Biochemist: A phenylalanine on a surface loop stands out at this site on our target, a bactofilin family protein from Escherichia coli.

The target sequence is MFKRNKLDNVNLSEGSGVVTESVVCDSVASEQQMNNVQRGTITTIAGGVHIEGNIDSDSEVNIFGTLQGNIQVSGNRVVVMKGGKVNGDIICQDLIVDGDVVGRCTGNLVEIGKNGCISGALCYQSLTVEKGGSFTGEATILTEKT

The starting minibinder, 78 residues long, is NHKESIYKLFEIFKEIIKNNPLSKEQMEQLFQILFSILMQEGGLSPRLMIRFHDKLEDAEEKEDYIKLLEELKEDVLN

The two are predicted to dock like this:
């Protein structure tokens, strides 16, 4: 179990009230008593909610509301729904945008849906833009990684 | 079993909608909760979620929302 999660102890950065477990890790995925359950925890920012801050997760993140700040999701997907807005940078494995993003987006697979709009910069291995979706800014292909 | 749990979930949401005078914003929040549960259970894809989220904009009456619940239930269980 590399993906961890909330229990993650760990004593990483938890004691300081700032939660950043960036370095991923290894096998921790201790959720409460659900250690036997393979879980895909999903974080959802509800519509009408406005948050200023950063999201750092190794599980899927879905944005229906508004986020001012950055999203970093290790090895998983970010979905910005219609009506959702992100002002900041997004780093994830798969990105689906059907709302509005202003900032720099990095993902292996990026899809801009028919209501999606990304403005700023985009760095991707594969990009799909549905009819109606739009991107304005600089686009670069992720070509290496060693 | 898993399908039975999903049926019960949809019945609960249908009863909430039938028995409570919810605003449009509250209805949208209720569906967002349902979407979150269904994605965690593995029966809802992002594309299906996006499609039903779009349909919510056109719903106005309780009957519209109940029809959307039934459509979503069929798509998730099949």
């Amino acid at each position: 179990m590399f993906k961890r999660n909330k229990l993650d102890n760990v004593n990483l950065s938890e004691g300081s009230g700032v939660v950043t477990e960036s370095v991923v890790c290894d096998s921790v995925a201790s959720e409460q008593q659900m250690n036997n359950v393979q879980r895909g925890t999903i974080t959802t920012i509800a519509g009408g909610v406005h948050i200023e801050g950063n999201i750092d997760s190794d599980s899927e993140v879905n944005i229906f509301g508004t986020l001012q700040g950055n999203i970093q999701v290790s090895g998983n997907r970010v979905v910005v729904m219609k009506g959702g807005k992100v002002n900041g940078d997004i780093i994830c494995q798969d990105l689906i945008v059907d709302g509005d993003v202003v900032g720099r987006c990095t993902g292996n697979l990026v899809e801009i849906g028919k209501n999606g709009c990304i403005s700023g910069a985009l760095c991707y291995q594969s990009l799909t833009v549905e009819k109606g979706g739009s991107f304005t800014g600089e686009a670069t292909i992720l070509t290496e990684k060693t | 079993n898993h399908k039975e749990s999903i049926y019960k979930l949809f019945e609960i949401f249908k009863e909430i909608i039938k028995n409570n005078p919810l605003s449009k914003e509250q209805m949208e929040q209720l569906f967002q909760i349902l979407f979150s549960i269904l994605m965690q259970e593995g029966g809802l894809s992002p594309r299906l979620m996006i499609r039903f989220h779009d349909k919510l904009e056109d719903a106005e009456e309780k009957e519209d929302y109940i029809k959307l619940l039934e459509e979503l239930k069929e798509d998730v269980l099949n």

How do they meet?

Structural biologist: The binder's second and third helices lie against that ring, target Phe64, and reach Met81 and Lys82 nearby. Every structure and outcome here is computed, and nothing is measured. Mutations are always in the binder, each made on the best design so far and compared with it.

Biochemist: The first round pairs Glu25Gln with Asp54Glu. Glu25 has no steady contact, while Asp54 forms a salt bridge with target Lys82.

Structural biologist: Predicted binding is stronger, and both mutations carry forward. The pose shifts and Glu54 pairs with target Lys114, perhaps thanks to its longer reach. Gln25 makes no steady contact, but the two effects cannot be separated.

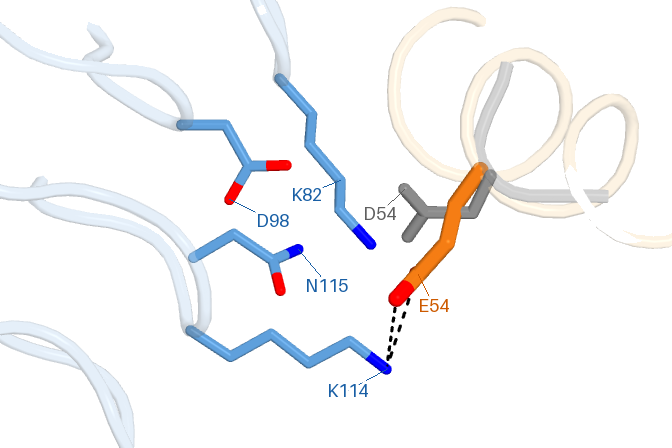
Asp54Glu near target Lys82, Asp98, Lys114 and Asn115, with the old side chain gray, the new one orange and target residues blue. In every panel, a dashed line is a polar contact in that particular model; only those that persist from model to model count as bonds in the text.

Biochemist: What about Met49Lys? The methionine rests on target Phe64, Val79 and Met81.

Structural biologist: Predicted binding is much weaker, with no reliable pose. Burying a charge in that hydrophobic patch is probably costly.

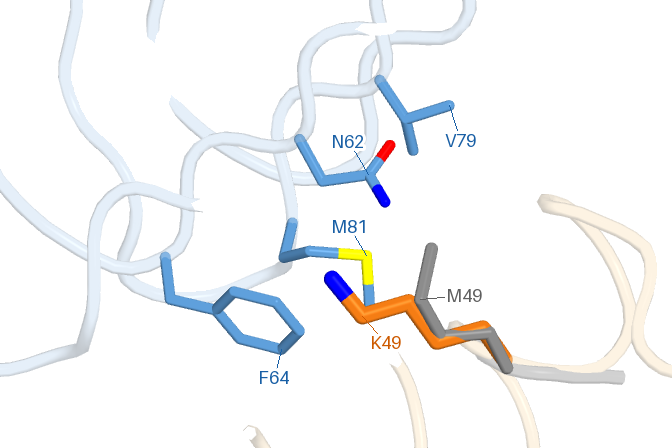
Met49Lys laid onto the earlier pose, with target Asn62, Phe64, Val79 and Met81.

Biochemist: And His53Phe? The histidine touches target Phe64, Met81 and Lys82, and hydrogen-bonds to the Lys82 backbone.

Structural biologist: That gives weaker predicted binding, and the binder's placement becomes uncertain. Phenylalanine is aromatic too, but this spot may prefer a smaller, polar ring.

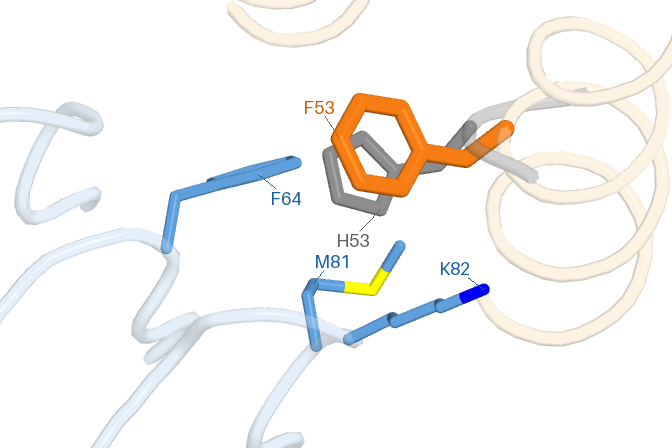
His53Phe beside target Phe64, Met81 and Lys82.

Biochemist: Pro46Val changes a third-helix residue that sits against target Arg77, Val79 and Ile96.

Structural biologist: Predicted binding becomes much stronger, so valine stays. In a shifted pose, it touches Val79 and Ile96 but leaves Arg77. Its branched side chain likely suits those hydrophobic neighbors, and it offers a backbone NH that proline lacks.

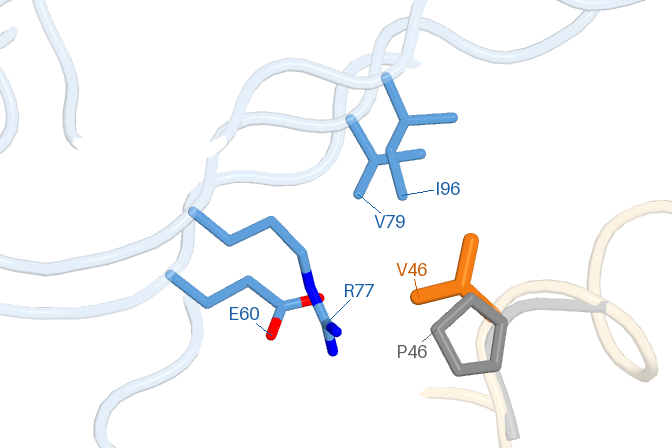
Pro46Val, with the old binder laid onto the new pose, near target Glu60, Arg77, Val79 and Ile96.

Biochemist: How does His53Glu fare, replacing the ring that meets target Phe64, Met81 and Lys82?

Structural biologist: It is predicted to bind much more weakly, and no dependable pose emerges. Even with Lys82 close, a carboxylate is probably a poor substitute for a ring against Phe64 and Met81.

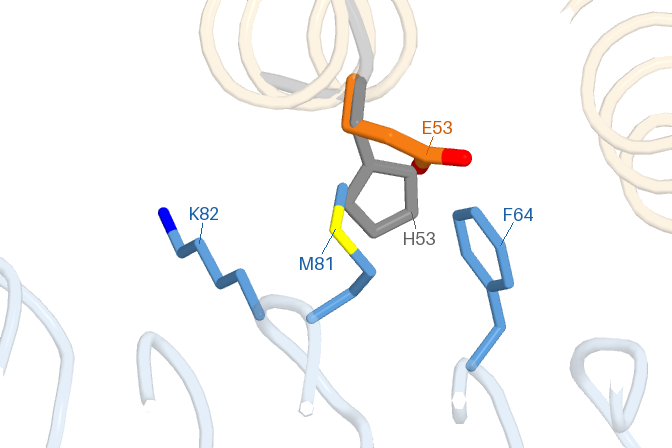
His53Glu laid onto the earlier pose, beside target Phe64, Met81 and Lys82.

Biochemist: Next come Gln29Asn and Gln40Glu in the second helix. Gln29 hydrogen-bonds to the backbone of target Gly47, and Gln40 leans on target Ile42.

Structural biologist: Together they give stronger predicted binding, and both are kept. Asn29 preserves the Gly47 bond, and binder Gln25 adds another. Glu40 lies along target Gly40, Thr41 and Ile42, bonding backbone to backbone with Gly40 and also to the Ile42 backbone. These added bonds plausibly help, though neither mutation is tested alone.

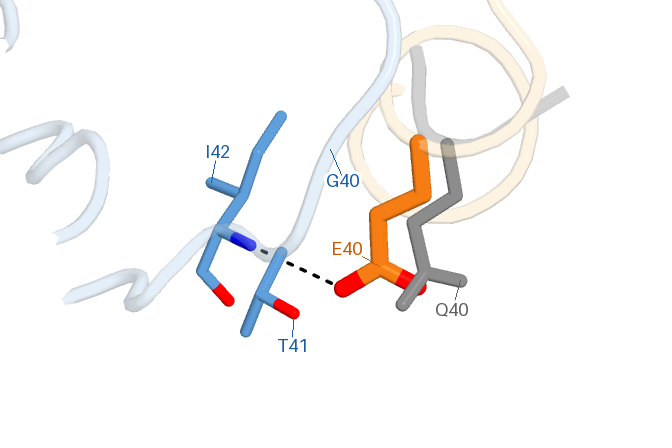
Gln40Glu, with the old binder laid onto the new pose, beside target Gly40, Thr41 and Ile42.

Biochemist: What of Gly42Phe with Leu48Trp? The loop glycine grazes target Val37, Gln38 and Arg39, and Leu48 has no lasting contact.

Structural biologist: The pair makes predicted binding much weaker. Neither ring finds a steady partner, the pose moves, and binder Phe35 and Ile50 lose target Phe64 and Asp98, respectively. The mutations may disturb the binder's own shape.

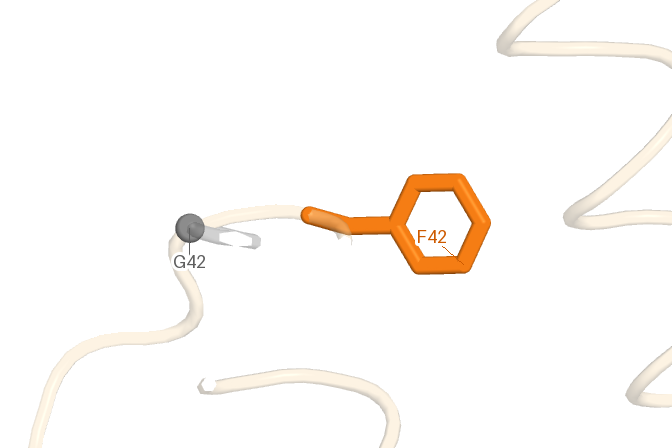
Gly42Phe, with the old binder laid onto the new pose and no target residue close enough to draw.

Biochemist: Then Glu57Lys with Leu77Met. Glu57 lies against target Lys82 in a salt bridge, while Leu77, in the fourth helix, holds no target contact.

Structural biologist: Much weaker binding is predicted. Lys57 only brushes Lys82, and Met77 gains no partner. Trading attraction for repulsion is the likely cause, though Met77 may contribute.

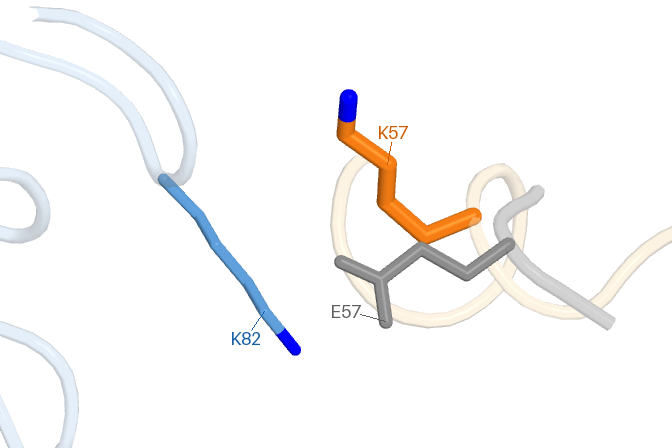
Glu57Lys beside target Lys82.

Biochemist: How about Glu40Ile with Ile50Pro? Glu40 holds the target's Gly40 to Ile42 stretch, and Ile50 touches target Met81 and Asp98.

Structural biologist: Predicted binding is much weaker, without a trustworthy pose. Isoleucine cannot make side-chain hydrogen bonds, and proline tends to break a helix, so either could be responsible.

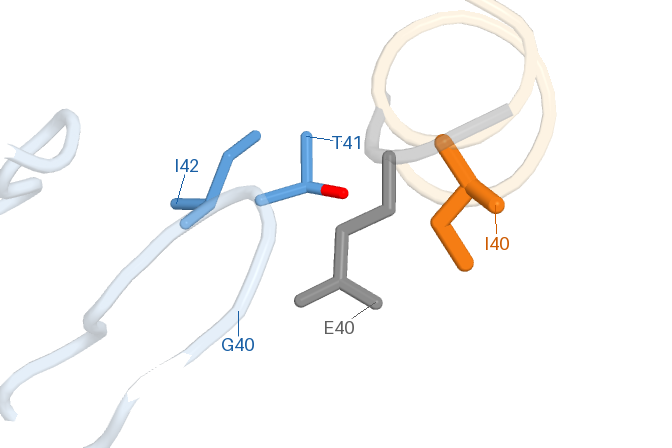
Glu40Ile beside target Gly40, Thr41 and Ile42.

Biochemist: Glu40Asp shortens the side chain on that same stretch. It comes with Val46Gln, where valine now touches target Met34, Val79 and Ile96 and bonds backbone to backbone with Met34.

Structural biologist: The model predicts much weaker binding and cannot place the binder convincingly. Aspartate may fall short of the target backbone, while glutamine brings a polar group into hydrophobic surroundings.

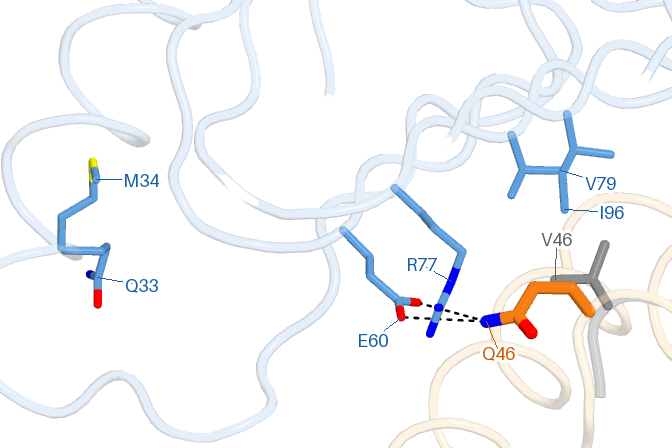
Val46Gln among target Gln33, Met34, Glu60, Arg77, Val79 and Ile96.

Biochemist: What happens with Gly42Ser and Leu48Glu? Again, the glycine skims target Val37 to Arg39, and the leucine lacks a steady partner.

Structural biologist: Predicted binding is weaker. Neither newcomer engages the target, and the shifted binder loses Asn29's bond to target Gly47 and Glu40's contact with target Thr41. Both substitution pairs suggest that the loop needs glycine's flexibility, the fold needs Leu48, or both.

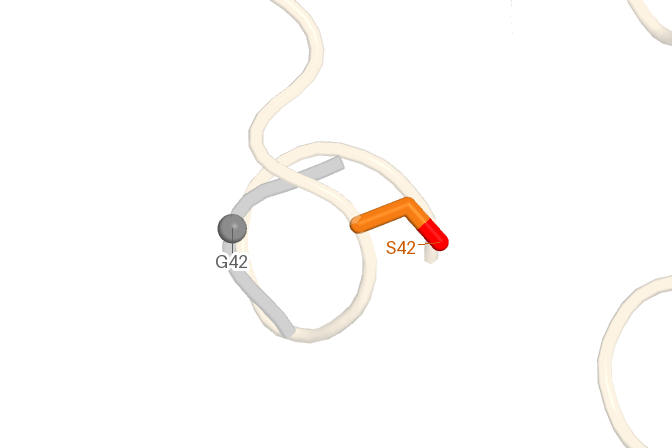
Gly42Ser, with the old binder laid onto the new pose and no target residue within drawing range.

Biochemist: Now Asn29Glu with Leu77Met. Asn29 bonds to the backbone of target Gly47, and Leu77 still has no target partner.

Structural biologist: This comes out weaker in predicted binding. Glu29 hardly reaches Gly47, and Met77 stays unengaged. Binder Glu54 gains a salt bridge with target Lys82 and escapes the like charge of Asp98, evidently without compensating. Position 29 may need an amide's hydrogen-bond donor, which asparagine and glutamine both have.

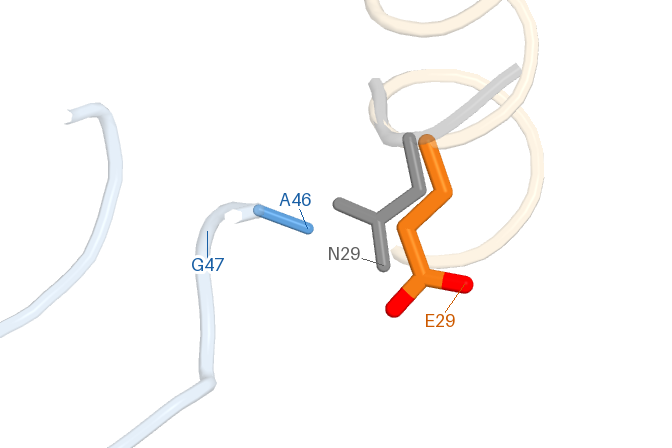
Asn29Glu beside target Ala46 and Gly47.

Biochemist: And Glu40Gln with Glu41Met? Glu40 bonds to target Gly40 and Ile42, whereas Glu41 just grazes target Arg39.

Structural biologist: Weaker binding is predicted. The pose shifts, Gln40 keeps only its packing on Ile42, and Met41 brushes target Gln33. Losing the hydrogen bonds probably matters, consistent with the earlier gain when Glu40 arrives, though Met41 complicates the comparison.

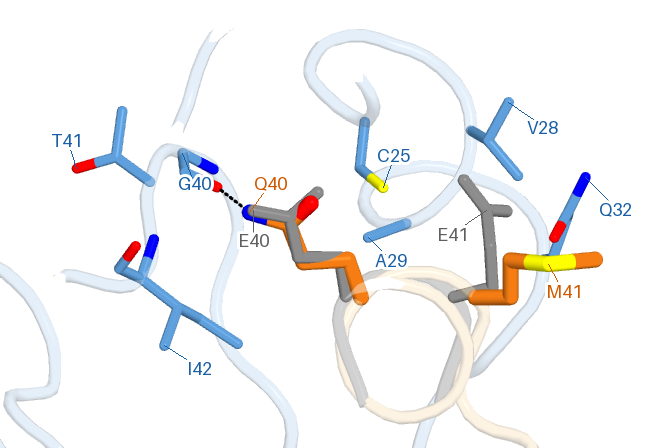
Glu40Gln and Glu41Met, with the old binder laid onto the new pose, near target Cys25, Val28, Ala29, Gln32, Gly40, Thr41 and Ile42.

Biochemist: Suppose Glu40Gln comes with Met39Asn. Both original residues rest on target Ile42, with Glu40 also bonding to the backbone there.

Structural biologist: Then predicted binding is much weaker, and the pose is unresolved. The larger drop hints that Met39's hydrophobic contact matters too, but the background differs at position 41 as well.

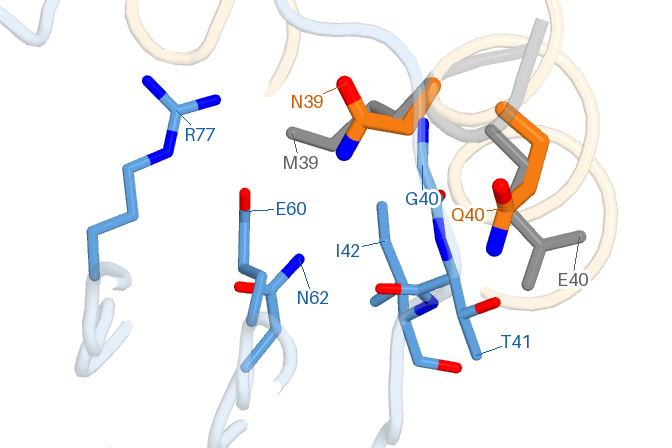
Glu40Gln and Met39Asn laid onto the earlier pose, near target Gly40, Thr41, Ile42, Glu60, Asn62 and Arg77.

Biochemist: What does Glu54Arg do? Glu54 forms a salt bridge with target Lys114 and a hydrogen bond with Asn115, but sits near negatively charged Asp98.

Structural biologist: It makes predicted binding much weaker. Arg54 forms salt bridges with target Asp98 and Glu130, yet presses against positive Lys114. As the pose shifts, binder Ile50 trades target Asp98 for Val79, and Glu40 loses target Thr41. Repulsion and displacement apparently outweigh the new bridges.

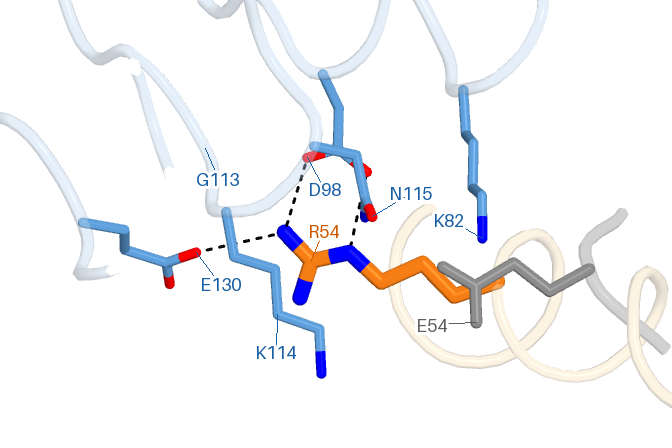
Glu54Arg among target Lys82, Asp98, Gly113, Lys114, Asn115 and Glu130.

Biochemist: Take Glu41Arg with Arg47Asn. Glu41 skims target Arg39. Arg47 rests on target Met34, bonds to its backbone and to Asn35, and forms a salt bridge with Glu130.

Structural biologist: Predicted binding turns weaker. Asn47 holds none of those contacts, Arg41 only grazes target Val24 and Arg39, and binder Ile50 leaves target Asp98 as the pose moves. Losing Arg47's reach and charge is the likelier explanation.

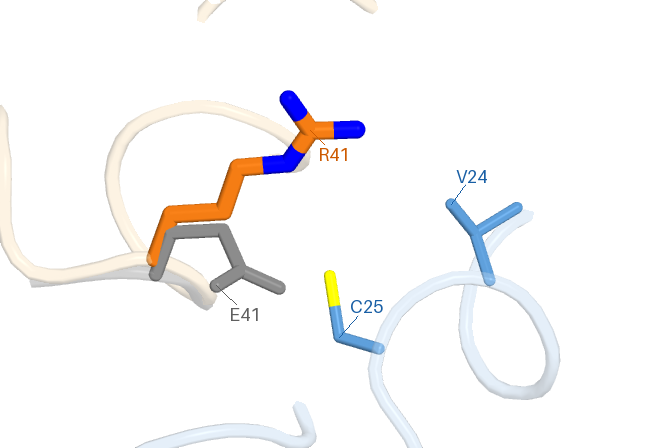
Glu41Arg, with the old binder laid onto the new pose, near target Val24 and Cys25.

Biochemist: How about Gln32Asn with Leu77Tyr? Binder Gln32 touches target Phe64 and bonds to the Gly47 backbone, while Leu77 makes no steady contact.

Structural biologist: The result is much weaker predicted binding. In a shifted pose, Asn32 keeps Phe64 but loses Gly47, perhaps because it is too short. Tyr77 finds no target partner and could be upsetting the fold.

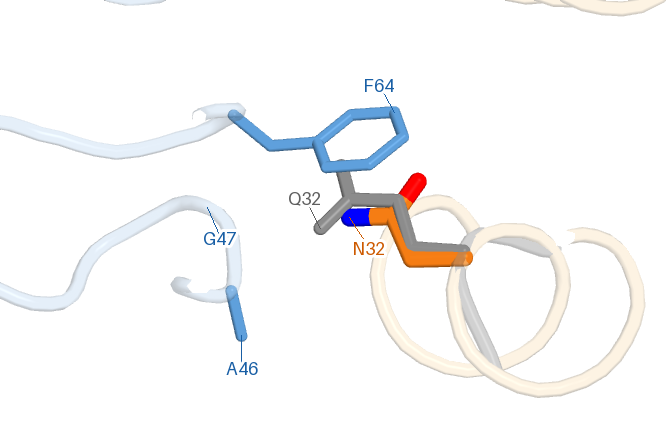
Gln32Asn, with the old binder laid onto the new pose, beside target Ala46, Gly47 and Phe64.

Biochemist: And Gln32Glu with Gly43Ala? Gln32 spans target Gly47 and Phe64, and the loop residue Gly43 brushes target Val37.

Structural biologist: Predicted binding is stronger, and both are retained. Glu32, similar in length to glutamine, keeps both contacts, while Ala43 has no steady partner. Binder Arg47 gains a hydrogen bond to target Gln32, and His53 loses its bond to the target Lys82 backbone. These contacts do not clearly explain the gain.

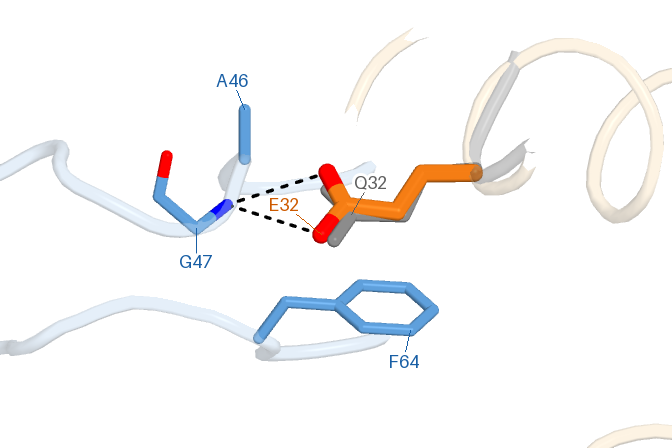
Gln32Glu beside target Ala46, Gly47 and Phe64.

Biochemist: Which design is best overall?

Structural biologist: The one carrying Glu25Gln, Gln29Asn, Gln32Glu, Gln40Glu, Gly43Ala, Pro46Val and Asp54Glu. Its modelled interface is confident, and its predicted binding is much stronger than the starting design's.

Its sequence is NHKESIYKLFEIFKEIIKNNPLSKQQMENLFEILFSILMEEGALSVRLMIRFHEKLEDAEEKEDYIKLLEELKEDVLN

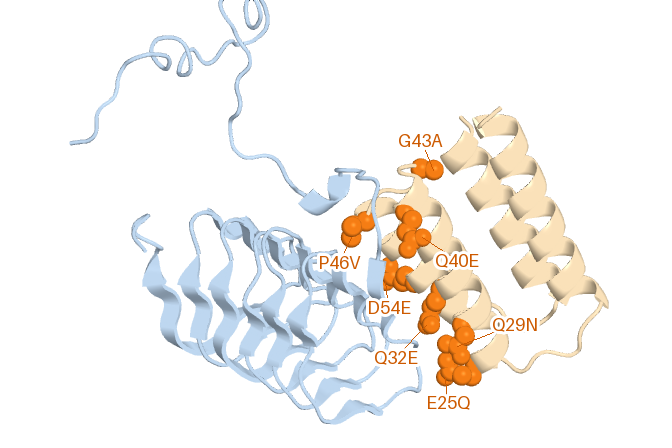
The final complex, with the target pale blue, the binder pale orange and side chains that differ from the start as orange spheres.

Biochemist: So what does this target want from a binder?

Structural biologist: The predictions favor a hydrophobic center: binder Val46 against target Met34, Val79 and Ile96, Met49 and Ile50 against target Met81, and histidine's polar ring at 53 beside target Phe64. Single mutations support the choices at 46, 49 and 53.

Around that center, they favor hydrogen bonds to the target backbone. Amides at binder 25 and 29 and a long polar side chain at 32 meet target Gly47, while glutamate at 40, beside Met39, lies along target Gly40 to Ile42. The favored charges are binder Arg47 for target Glu130, Glu54 for target Lys114, and Glu57 for target Lys82. Much of this rests on paired mutations, so it is less certain.

The predictions argue against charges at 49 or 53, phenylalanine at 53, positive residues at 54 or 57, shorter side chains at 32, 40 or 47, and proline at 46 or 50. They also suggest leaving binder Gly42, Leu48 and Leu77 alone, since every variant changing them is predicted to bind more weakly, despite their minimal contact with the target.